A tryptophan on a β-strand is the most distinctive feature of the site studied here, on the cold-shock-domain (CSD) domain-containing protein. Three phenylalanines, also on strands, extend the aromatic surface, while basic residues and a glutamate supply charge around it. The binder is an antibody Fv, a heavy variable domain (VH) paired with a light one (VL). Every structure and every binding call below comes from computation, not from a laboratory measurement.

Target sequence: MPSYGMVKWFDGRKGFGFIEKEDGSGDVFVHFTDLVGDGYRSLQEGDKVKFEITNSPKGEKASQVERVL

Starting Fv, the first parent: VH: QVQLQESGPGLVKPSETLSLTCTVSGGSIINSLWSWIRQPPGKGLEWIGYIFGAIFPFYNPSLKSRVTISVDTAKNQFSLNLNSVTAADTAVYYCARVGFERVGGRKTITGMDVWGQGTPVTVSS VL: DIVMTQSPLSLPVTPGEPASMSCRSSQSLLDSNGNNFLDWYLQKPGQSPQLLIYLNRPANSGVSDRFSGSGSGTNFTLKISRVEAEDVGVYYCMQDASEDFTFGPGTKVDIK

Modelled complex:
Amino acid sequence: MPSYGMVKWFDGRKGFGFIEKEDGSGDVFVHFTDLVGDGYRSLQEGDKVKFEITNSPKGEKASQVERVL
Amino acid sequence: QVQLQESGPGLVKPSETLSLTCTVSGGSIINSLWSWIRQPPGKGLEWIGYIFGAIFPFYNPSLKSRVTISVDTAKNQFSLNLNSVTAADTAVYYCARVGFERVGGRKTITGMDVWGQGTPVTVSS
Amino acid sequence: DIVMTQSPLSLPVTPGEPASMSCRSSQSLLDSNGNNFLDWYLQKPGQSPQLLIYLNRPANSGVSDRFSGSGSGTNFTLKISRVEAEDVGVYYCMQDASEDFTFGPGTKVDIK
């Protein structure tokens, strides 16, 4: 089952930001390379997204991140 | 008001690890970006890296193989480790806060708006 | 990698007169919204750097309106409308358009 959340902050120049998880368990890191799609990939504050959570040495990160309506 | 203070040894032997700590006061280390910068004697500024909270660091490519930046949220501190130092790593080291603000309706990273005093580090036998 | 250059490297100035200095980047710092991701810092003698200009515009607190940034893309100018003695120091431009920050080499401003 995918996770859901809302983009708390994303800097399109730097290519990273954070998603506030819907279940209230905190924030998860997102990098633009983990967004679904081609070409320039970015998010905006307030975007609703679905994603998978993967682990990194520094903690959780989002993968397969996709905007939802 | 956020204030930053660097601490650590002023003298490090070649091939050893340089370790510095920045103590953040007057604000929380969570939800901000924190940066390390250095300045060799008589030379310009060189950005080392930054980290958001305790989650993901970004490093200057020329230093990436030797640098670790980390956060201790319980102590409200962030740290720099630079491995395998040489005389070329002699510098004044600064910690800084990287600012956010809305530009055209979007939060964006703006620049290093609060700086520590700087701490001199000499790498010498 | 973005390379930053500054000219002149040394700028003698006279109090009361205007001064200007240049910064160039190897790549455009302009984003699709028309913002130029170029910052200016002043390091006064014996002090830490201080942010003067970000996004090619004045920082909000503590920065005199005598400082202004202009230019776009790859060419930028910092102007001081009326030089004061406390303006002495080294001025660094910095790109923040990419994941990395890159400083220019600095312009040293001295009286006379």

Numbering runs sequentially along each chain. The tryptophan is target W9, and the phenylalanines are target F16, F18 and F29. In the starting model, VH F52, I55, F56 and F58 from CDR-H2 cover the phenylalanines, with F52 also reaching W9. From CDR-H3, VH F100, K107 and I109 lie against W9, and VH R102 forms a salt bridge with target E45. VL works mainly around target R13 and K14, through F37 in CDR-L1 and D96, S98 and E99 in CDR-L3.

### VH A54S + VL D96N

The VH A54S + VL D96N variant shows improved predicted binding to the target and becomes the parent. VH 54, in CDR-H2, makes only marginal contact with target K58 as alanine and no steady contact as serine. VL 96, in CDR-L3, has more to show. Its backbone hydrogen bond to target R13 survives the swap, and the asparagine side chain adds hydrogen bonds to R13 and K14. These new bonds may more than repay the lost negative charge, although the two swaps are not separated here.

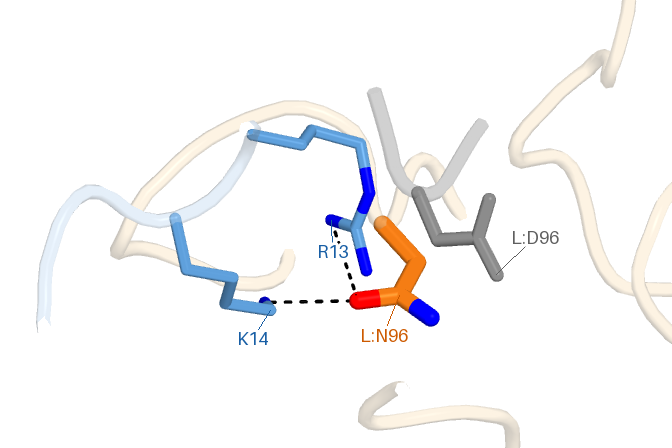
VL D96N beside target R13 and K14, with the old side chain in gray, the new one in orange and the target residues in blue. Throughout, dashed lines are the polar contacts of just the one model drawn; the text goes by what most predictions agree on, which may be fewer bonds.

### VH F58M + VL A97D + VL F101Q

In the presence of VH F58M + VL A97D + VL F101Q, predicted binding to the target appears diminished, and the parent stands. VH F58, in CDR-H2, rests against target F16 and F29; M58 keeps no steady contact. In CDR-L3, VL D97 grazes target R13 much as alanine did, without a salt bridge, and VL Q101 grazes K14 as phenylalanine did. Elsewhere, VH P57 loses its contacts with target K58, and VL N96 loses its side-chain bond to R13. Losing an aromatic ring between two phenylalanines is a plausible cause, but the three swaps cannot be ranked.

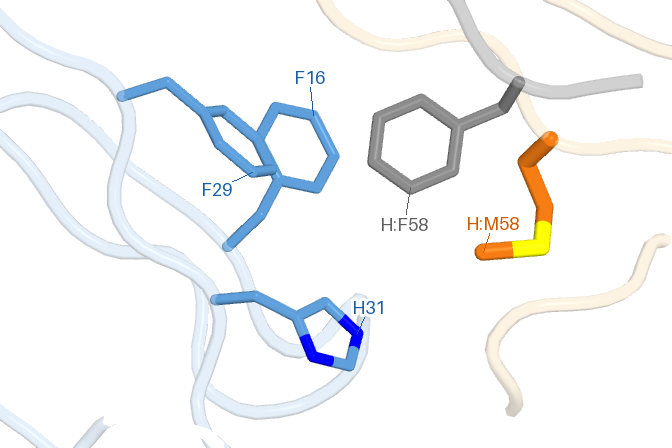
VH F58M with target F16, F29 and H31.

### VH F100M + VH I109L + VL E99L

Per the model, VH F100M + VH I109L + VL E99L probably impairs recognition of the target, so the parent is kept. In CDR-H3, M100 still covers target W9. L109 also reaches W9 and stays against K14 and F16, but its backbone keeps only the hydrogen bond to D11, not the one to R13. In CDR-L3, VL L99 exchanges a hydrogen bond with target H31 for contact with F16, while neighboring N96 loses both its backbone and side-chain bonds to R13. VH L33 gains contact with W9. The likely reading is that added hydrophobic contact does not repay the lost polar contacts.

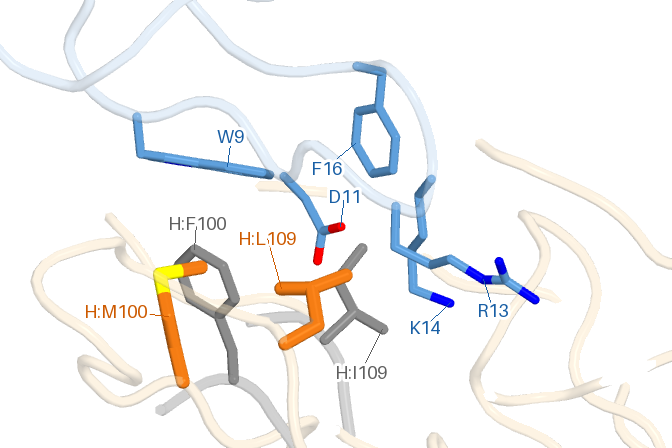
VH I109L and F100M with target W9, D11, R13, K14 and F16.

### VH F100H + VH I109S + VL E99F

Put simply, VH F100H + VH I109S + VL E99F is predicted to make this binder stick to the target much less tightly, and the parent is unchanged. The same three positions are involved: in the parent, F100 covers target W9, I109 lies against K14 and F16 with backbone bonds to D11 and R13, and VL E99 bonds to H31. The model gives no reliable placement for the variant, so its new contacts cannot be read. Histidine and serine are more polar than the residues they replace, which may suit this hydrophobic patch poorly; the share due to VL E99F is unknown.

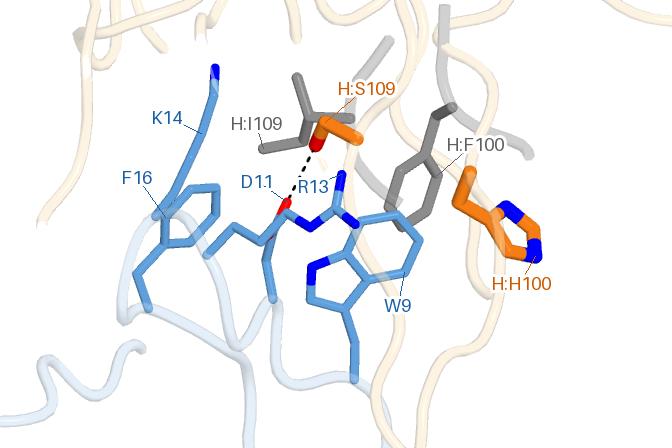
VH I109S and F100H with target W9, D11, R13, K14 and F16.

### VH R106N + VL F37E + VL E99Y

Result for VH R106N + VL F37E + VL E99Y: a predicted loss of affinity, leaving the parent in place. In CDR-H3, N106 does well by contacts alone, with side-chain hydrogen bonds to target Q44 and to the backbone of E45, where arginine made only slight contact with Q44. On VL, F37 covers target R13, but E37 finds no steady contact despite its opposite charge. VL Y99 moves onto F16 and gives up the bond to H31, and N96 again loses its bonds to R13. The weakened VL hold on R13 probably outweighs the gains, though no single swap can be blamed.

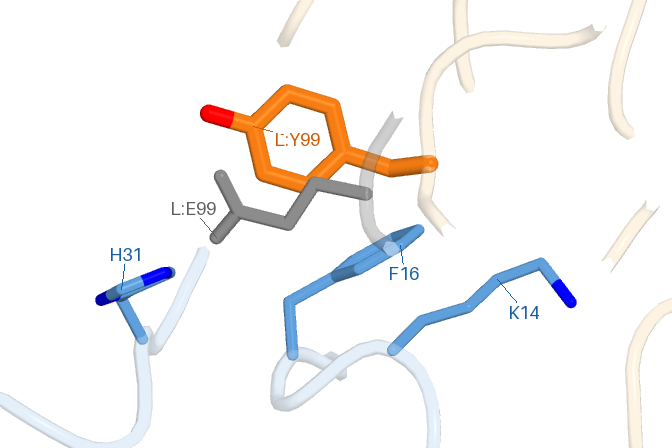
VL E99Y with target K14, F16 and H31.

### VL F37Y + VL N96Y

The VL F37Y + VL N96Y variant shows sharply reduced predicted binding to the target, and the parent stays. Both positions serve target R13: F37 covers it, while N96 bonds to it through backbone and side chain and also reaches K14. With tyrosine at both, the model offers no dependable pose. Tyrosine at 96 is much bulkier than asparagine and lacks its amide, a possible cause, but the pair is not resolved into separate effects.

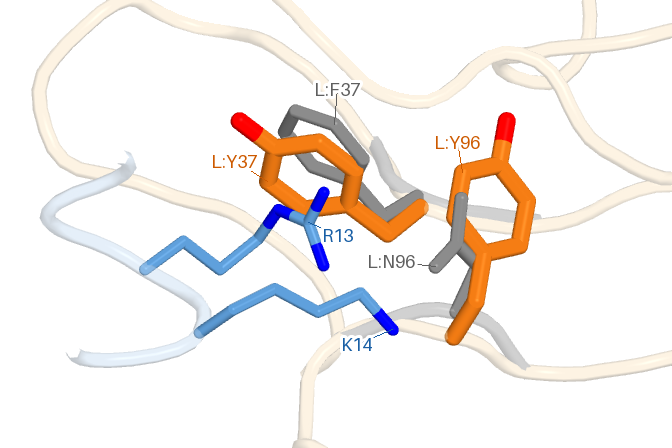
VL N96Y and F37Y laid onto the parent's pose, with target R13 and K14.

### VH Y50G + VH F56Y + VL F101L

In the presence of VH Y50G + VH F56Y + VL F101L, binding to the target appears diminished by prediction, and the parent carries on. In CDR-H2, parent Y50 lies against target F16, and F56 against F29 and K58. In CDR-L3, VL F101 only skims K14. The variant's placement is too uncertain to give new contacts. Glycine removes the whole side chain at VH 50, so lost contact with F16 is a reasonable suspicion, not a demonstrated cause.

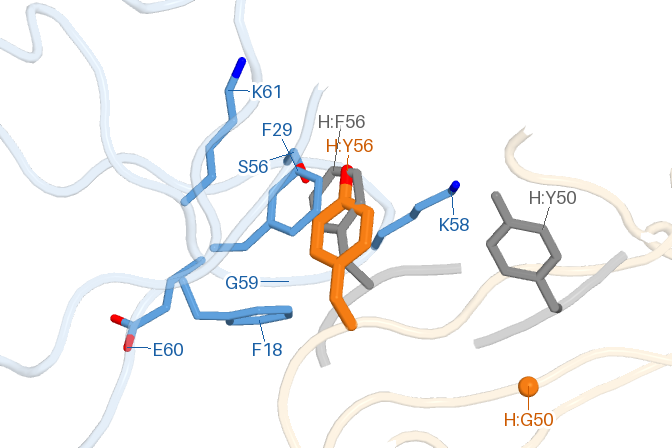
VH F56Y and Y50G with target residues including F18, F29, K58 and E60.

### VL A97P

Per the model, VL A97P on its own probably impairs recognition of the target severely, and the parent is retained. Alanine at this CDR-L3 position makes only slight contact with target R13, so lost contact cannot explain the size of the drop. The variant also has no trustworthy pose. Proline is rigid and may disturb the loop that presents N96, S98 and E99, but that remains an inference.

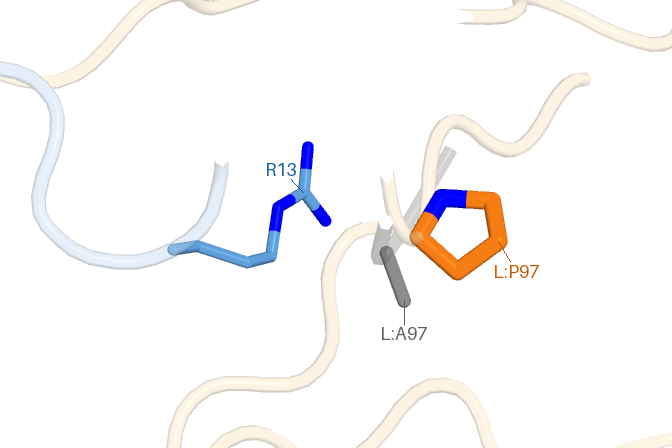
VL A97P near target R13.

### VH Y50M

Put simply, VH Y50M is predicted to make this binder stick to the target about as well as before, so it is not adopted. Methionine at this CDR-H2 position only brushes target F16, where tyrosine rests firmly. The model also drops the backbone bonds from VH I109 to D11 and R13, and the contact between VL F37 and R13. The contacts alone would suggest a penalty; they do not explain why none is predicted.

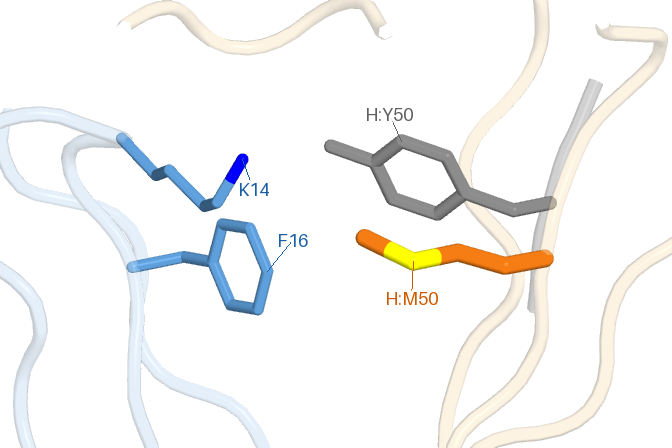
VH Y50M with target K14 and F16.

### VL F37W

Result for VL F37W: a predicted gain of affinity, and tryptophan enters the parent. This single swap in CDR-L1 keeps the same partner, target R13, which now lies against a larger aromatic side chain. The bond between VL E99 and target H31 disappears from the model, yet the prediction still improves. A broader aromatic surface against a positively charged residue is the likely reason.

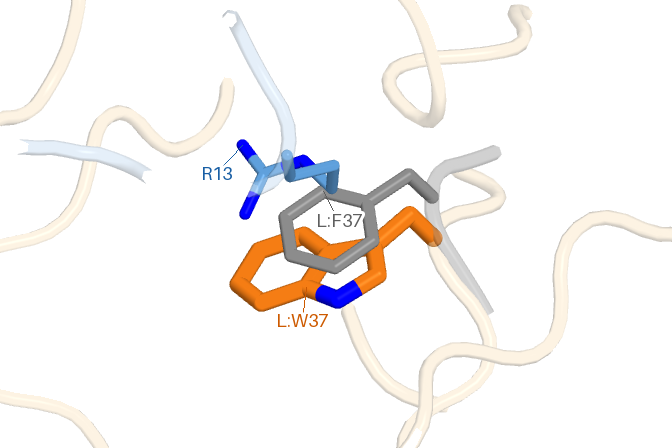
VL F37W against target R13.

### VH F56Y + VL A97F

The VH F56Y + VL A97F variant shows essentially unchanged predicted binding to the target, and the parent remains. In CDR-H2, Y56 keeps target F29 and K58, adds F18 and a hydrogen bond to S56, but leaves G59 and K61. In CDR-L3, VL F97 gains firm contact with R13. VH T108 also gains hydrogen bonds to D11 and R13, while Y50 leaves F16 and I109 leaves W9. Gains and losses may simply offset one another.

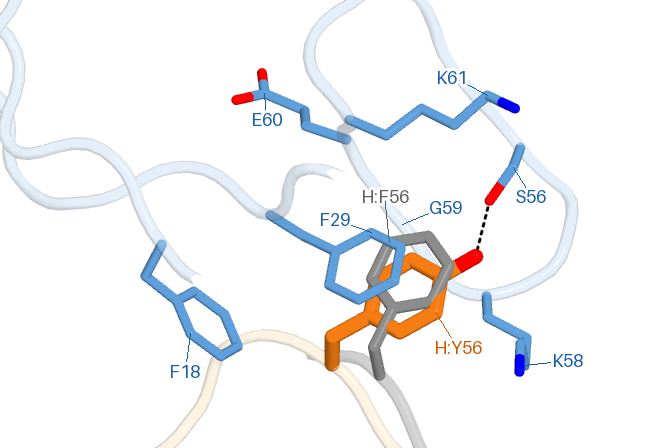
VH F56Y with target residues including F18, F29, S56 and K58.

### VH I55Y + VH R106Q + VH I109F

In the presence of VH I55Y + VH R106Q + VH I109F, predicted binding to the target appears enhanced, and all three swaps join the parent. In CDR-H2, I55 only skims target D27 and E60, whereas Y55 settles against F18 and F29. In CDR-H3, Q106 forms a side-chain hydrogen bond to the backbone of E45, which R106 did not. F109 keeps W9, K14, F16 and both backbone bonds, to D11 and R13, and adds side-chain contact with D11. VH F52 also gains F16, T108 bonds to D11, and Y50 moves from F16 to K14, while P57 loses K58. Added aromatic contact with an aromatic surface is the probable theme, though the swaps are not tested apart.

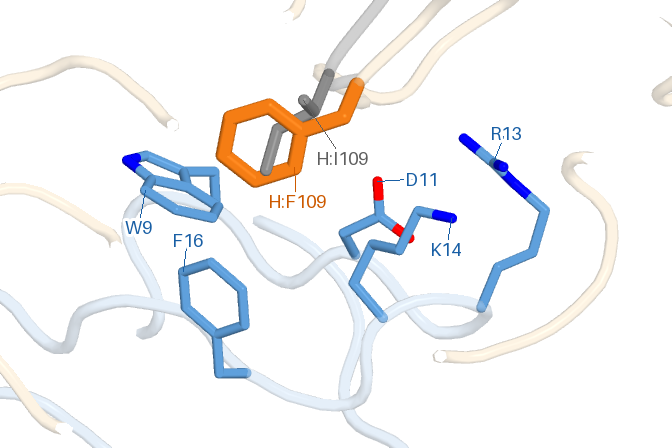
VH I109F with target W9, D11, R13, K14 and F16.

### VH Y50P + VH K107V

Per the model, VH Y50P + VH K107V probably impairs recognition of the target strongly, and the parent holds. In CDR-H2, P50 loses the contact Y50 made with target K14. In CDR-H3, V107 stays on W9, adds D11 and gains a backbone-to-backbone bond with F10. The whole pose shifts, however: VH F100 leaves W9, F52 leaves F16 and Y55 leaves F18. These displaced aromatics probably cost more than valine's local gains, but which swap moves the pose is unclear.

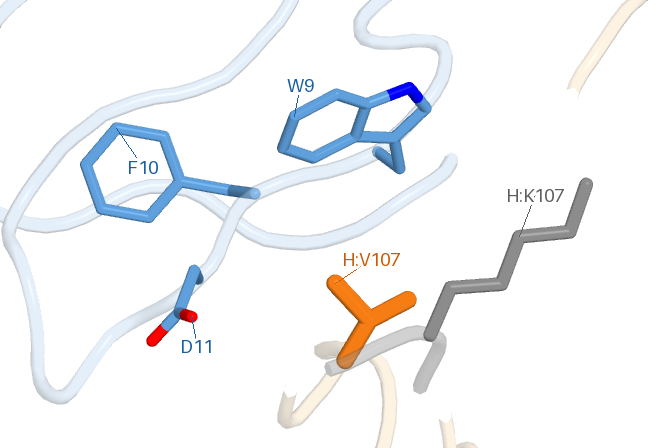
VH K107V with target W9, F10 and D11.

### VL W37E

Put simply, VL W37E alone is predicted to make this binder stick to the target far less tightly, so tryptophan stays in the parent. E37 remains against target R13 and even forms a salt bridge with it. At the same time, VH F100 loses W9, Q106 loses the backbone of E45 and T108 loses D11. Opposite charge evidently does not replace the large aromatic side chain here, and the lost VH contacts may add to the cost.

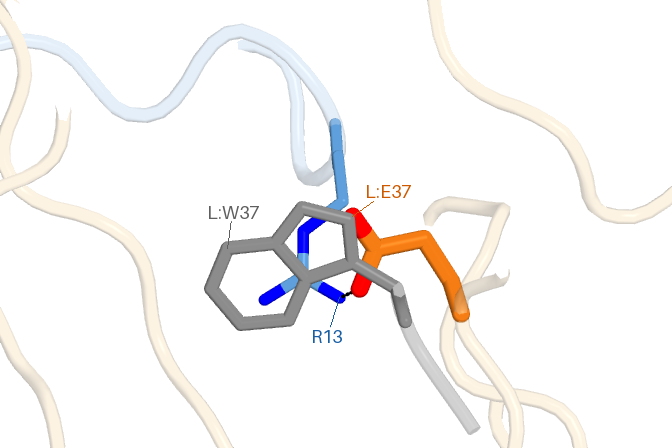
VL W37E with target R13.

### VH F52G + VH F100Y + VH F109I

Result for VH F52G + VH F100Y + VH F109I: a large predicted loss of affinity, and the parent is untouched. In CDR-H2, F52 spans target W9, F16 and F18, while G52 only grazes F18. In CDR-H3, Y100 still covers W9, and I109 keeps K14, F16 and its backbone bonds but gives up W9 and D11. VH Y55 also leaves F18 and F29. New contacts, including VH L33 with W9, do not compensate. The loss of aromatic bulk is the likely cause, shared among the swaps in unknown proportions.

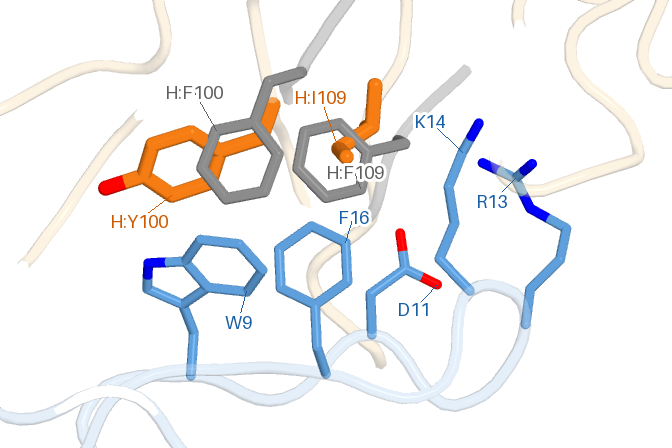
VH F109I and F100Y with target W9, D11, R13, K14 and F16.

### The final design

The last parent, formed by VH I55Y + R106Q + I109F on top of VH A54S and VL D96N + F37W, is the best design overall. It is predicted to bind far better than the starting Fv.

Final Fv: VH: QVQLQESGPGLVKPSETLSLTCTVSGGSIINSLWSWIRQPPGKGLEWIGYIFGSYFPFYNPSLKSRVTISVDTAKNQFSLNLNSVTAADTAVYYCARVGFERVGGQKTFTGMDVWGQGTPVTVSS VL: DIVMTQSPLSLPVTPGEPASMSCRSSQSLLDSNGNNWLDWYLQKPGQSPQLLIYLNRPANSGVSDRFSGSGSGTNFTLKISRVEAEDVGVYYCMQNASEDFTFGPGTKVDIK

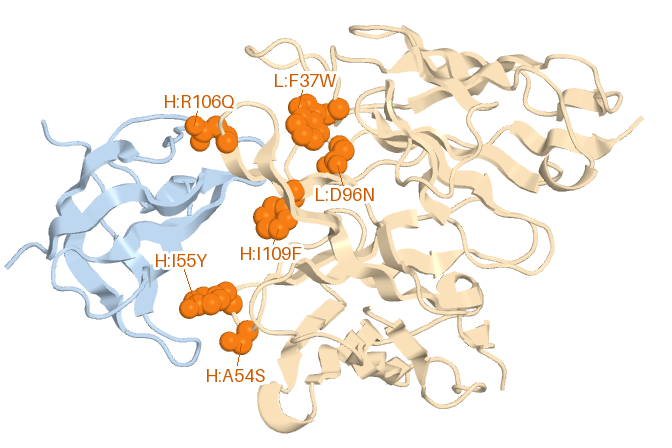
The whole final complex, with the target in pale blue, the binder in pale orange and the side chains that differ from the start as orange spheres.

### What this target wants from a binder

The predictions favor an aromatic VH surface over target W9, F16, F18 and F29. VH F52, Y55, F100 and F109 supply it in the final model. At VH 109, phenylalanine appears in an improved variant, while leucine, serine and isoleucine appear only in weaker ones. Every replacement of F100, and the single replacements of F52 and F58, also fall in weaker variants, always alongside other swaps. VH 50 is less clear: methionine is tolerated alone, while glycine and proline occur in losing combinations.

Around target R13 and K14, the predictions favor a large aromatic residue at VL 37 and a compact side chain that can hydrogen-bond at VL 96. The evidence at 37 is the firmest, because tryptophan helps alone and glutamate hurts alone. VL E99 is best left as it is, since leucine, phenylalanine and tyrosine there all accompany losses. Proline at VL 97 should be avoided, although phenylalanine is tolerated there in combination.

Near target E45, VH R102 provides a salt bridge in the final model and Q106 a hydrogen bond; R102 is never varied, and Q106 is never tested alone. The broader lesson is to keep the aromatic cover and the polar contacts with R13 together, and not to expect a new charge pair or a few added contacts to make up for losing either.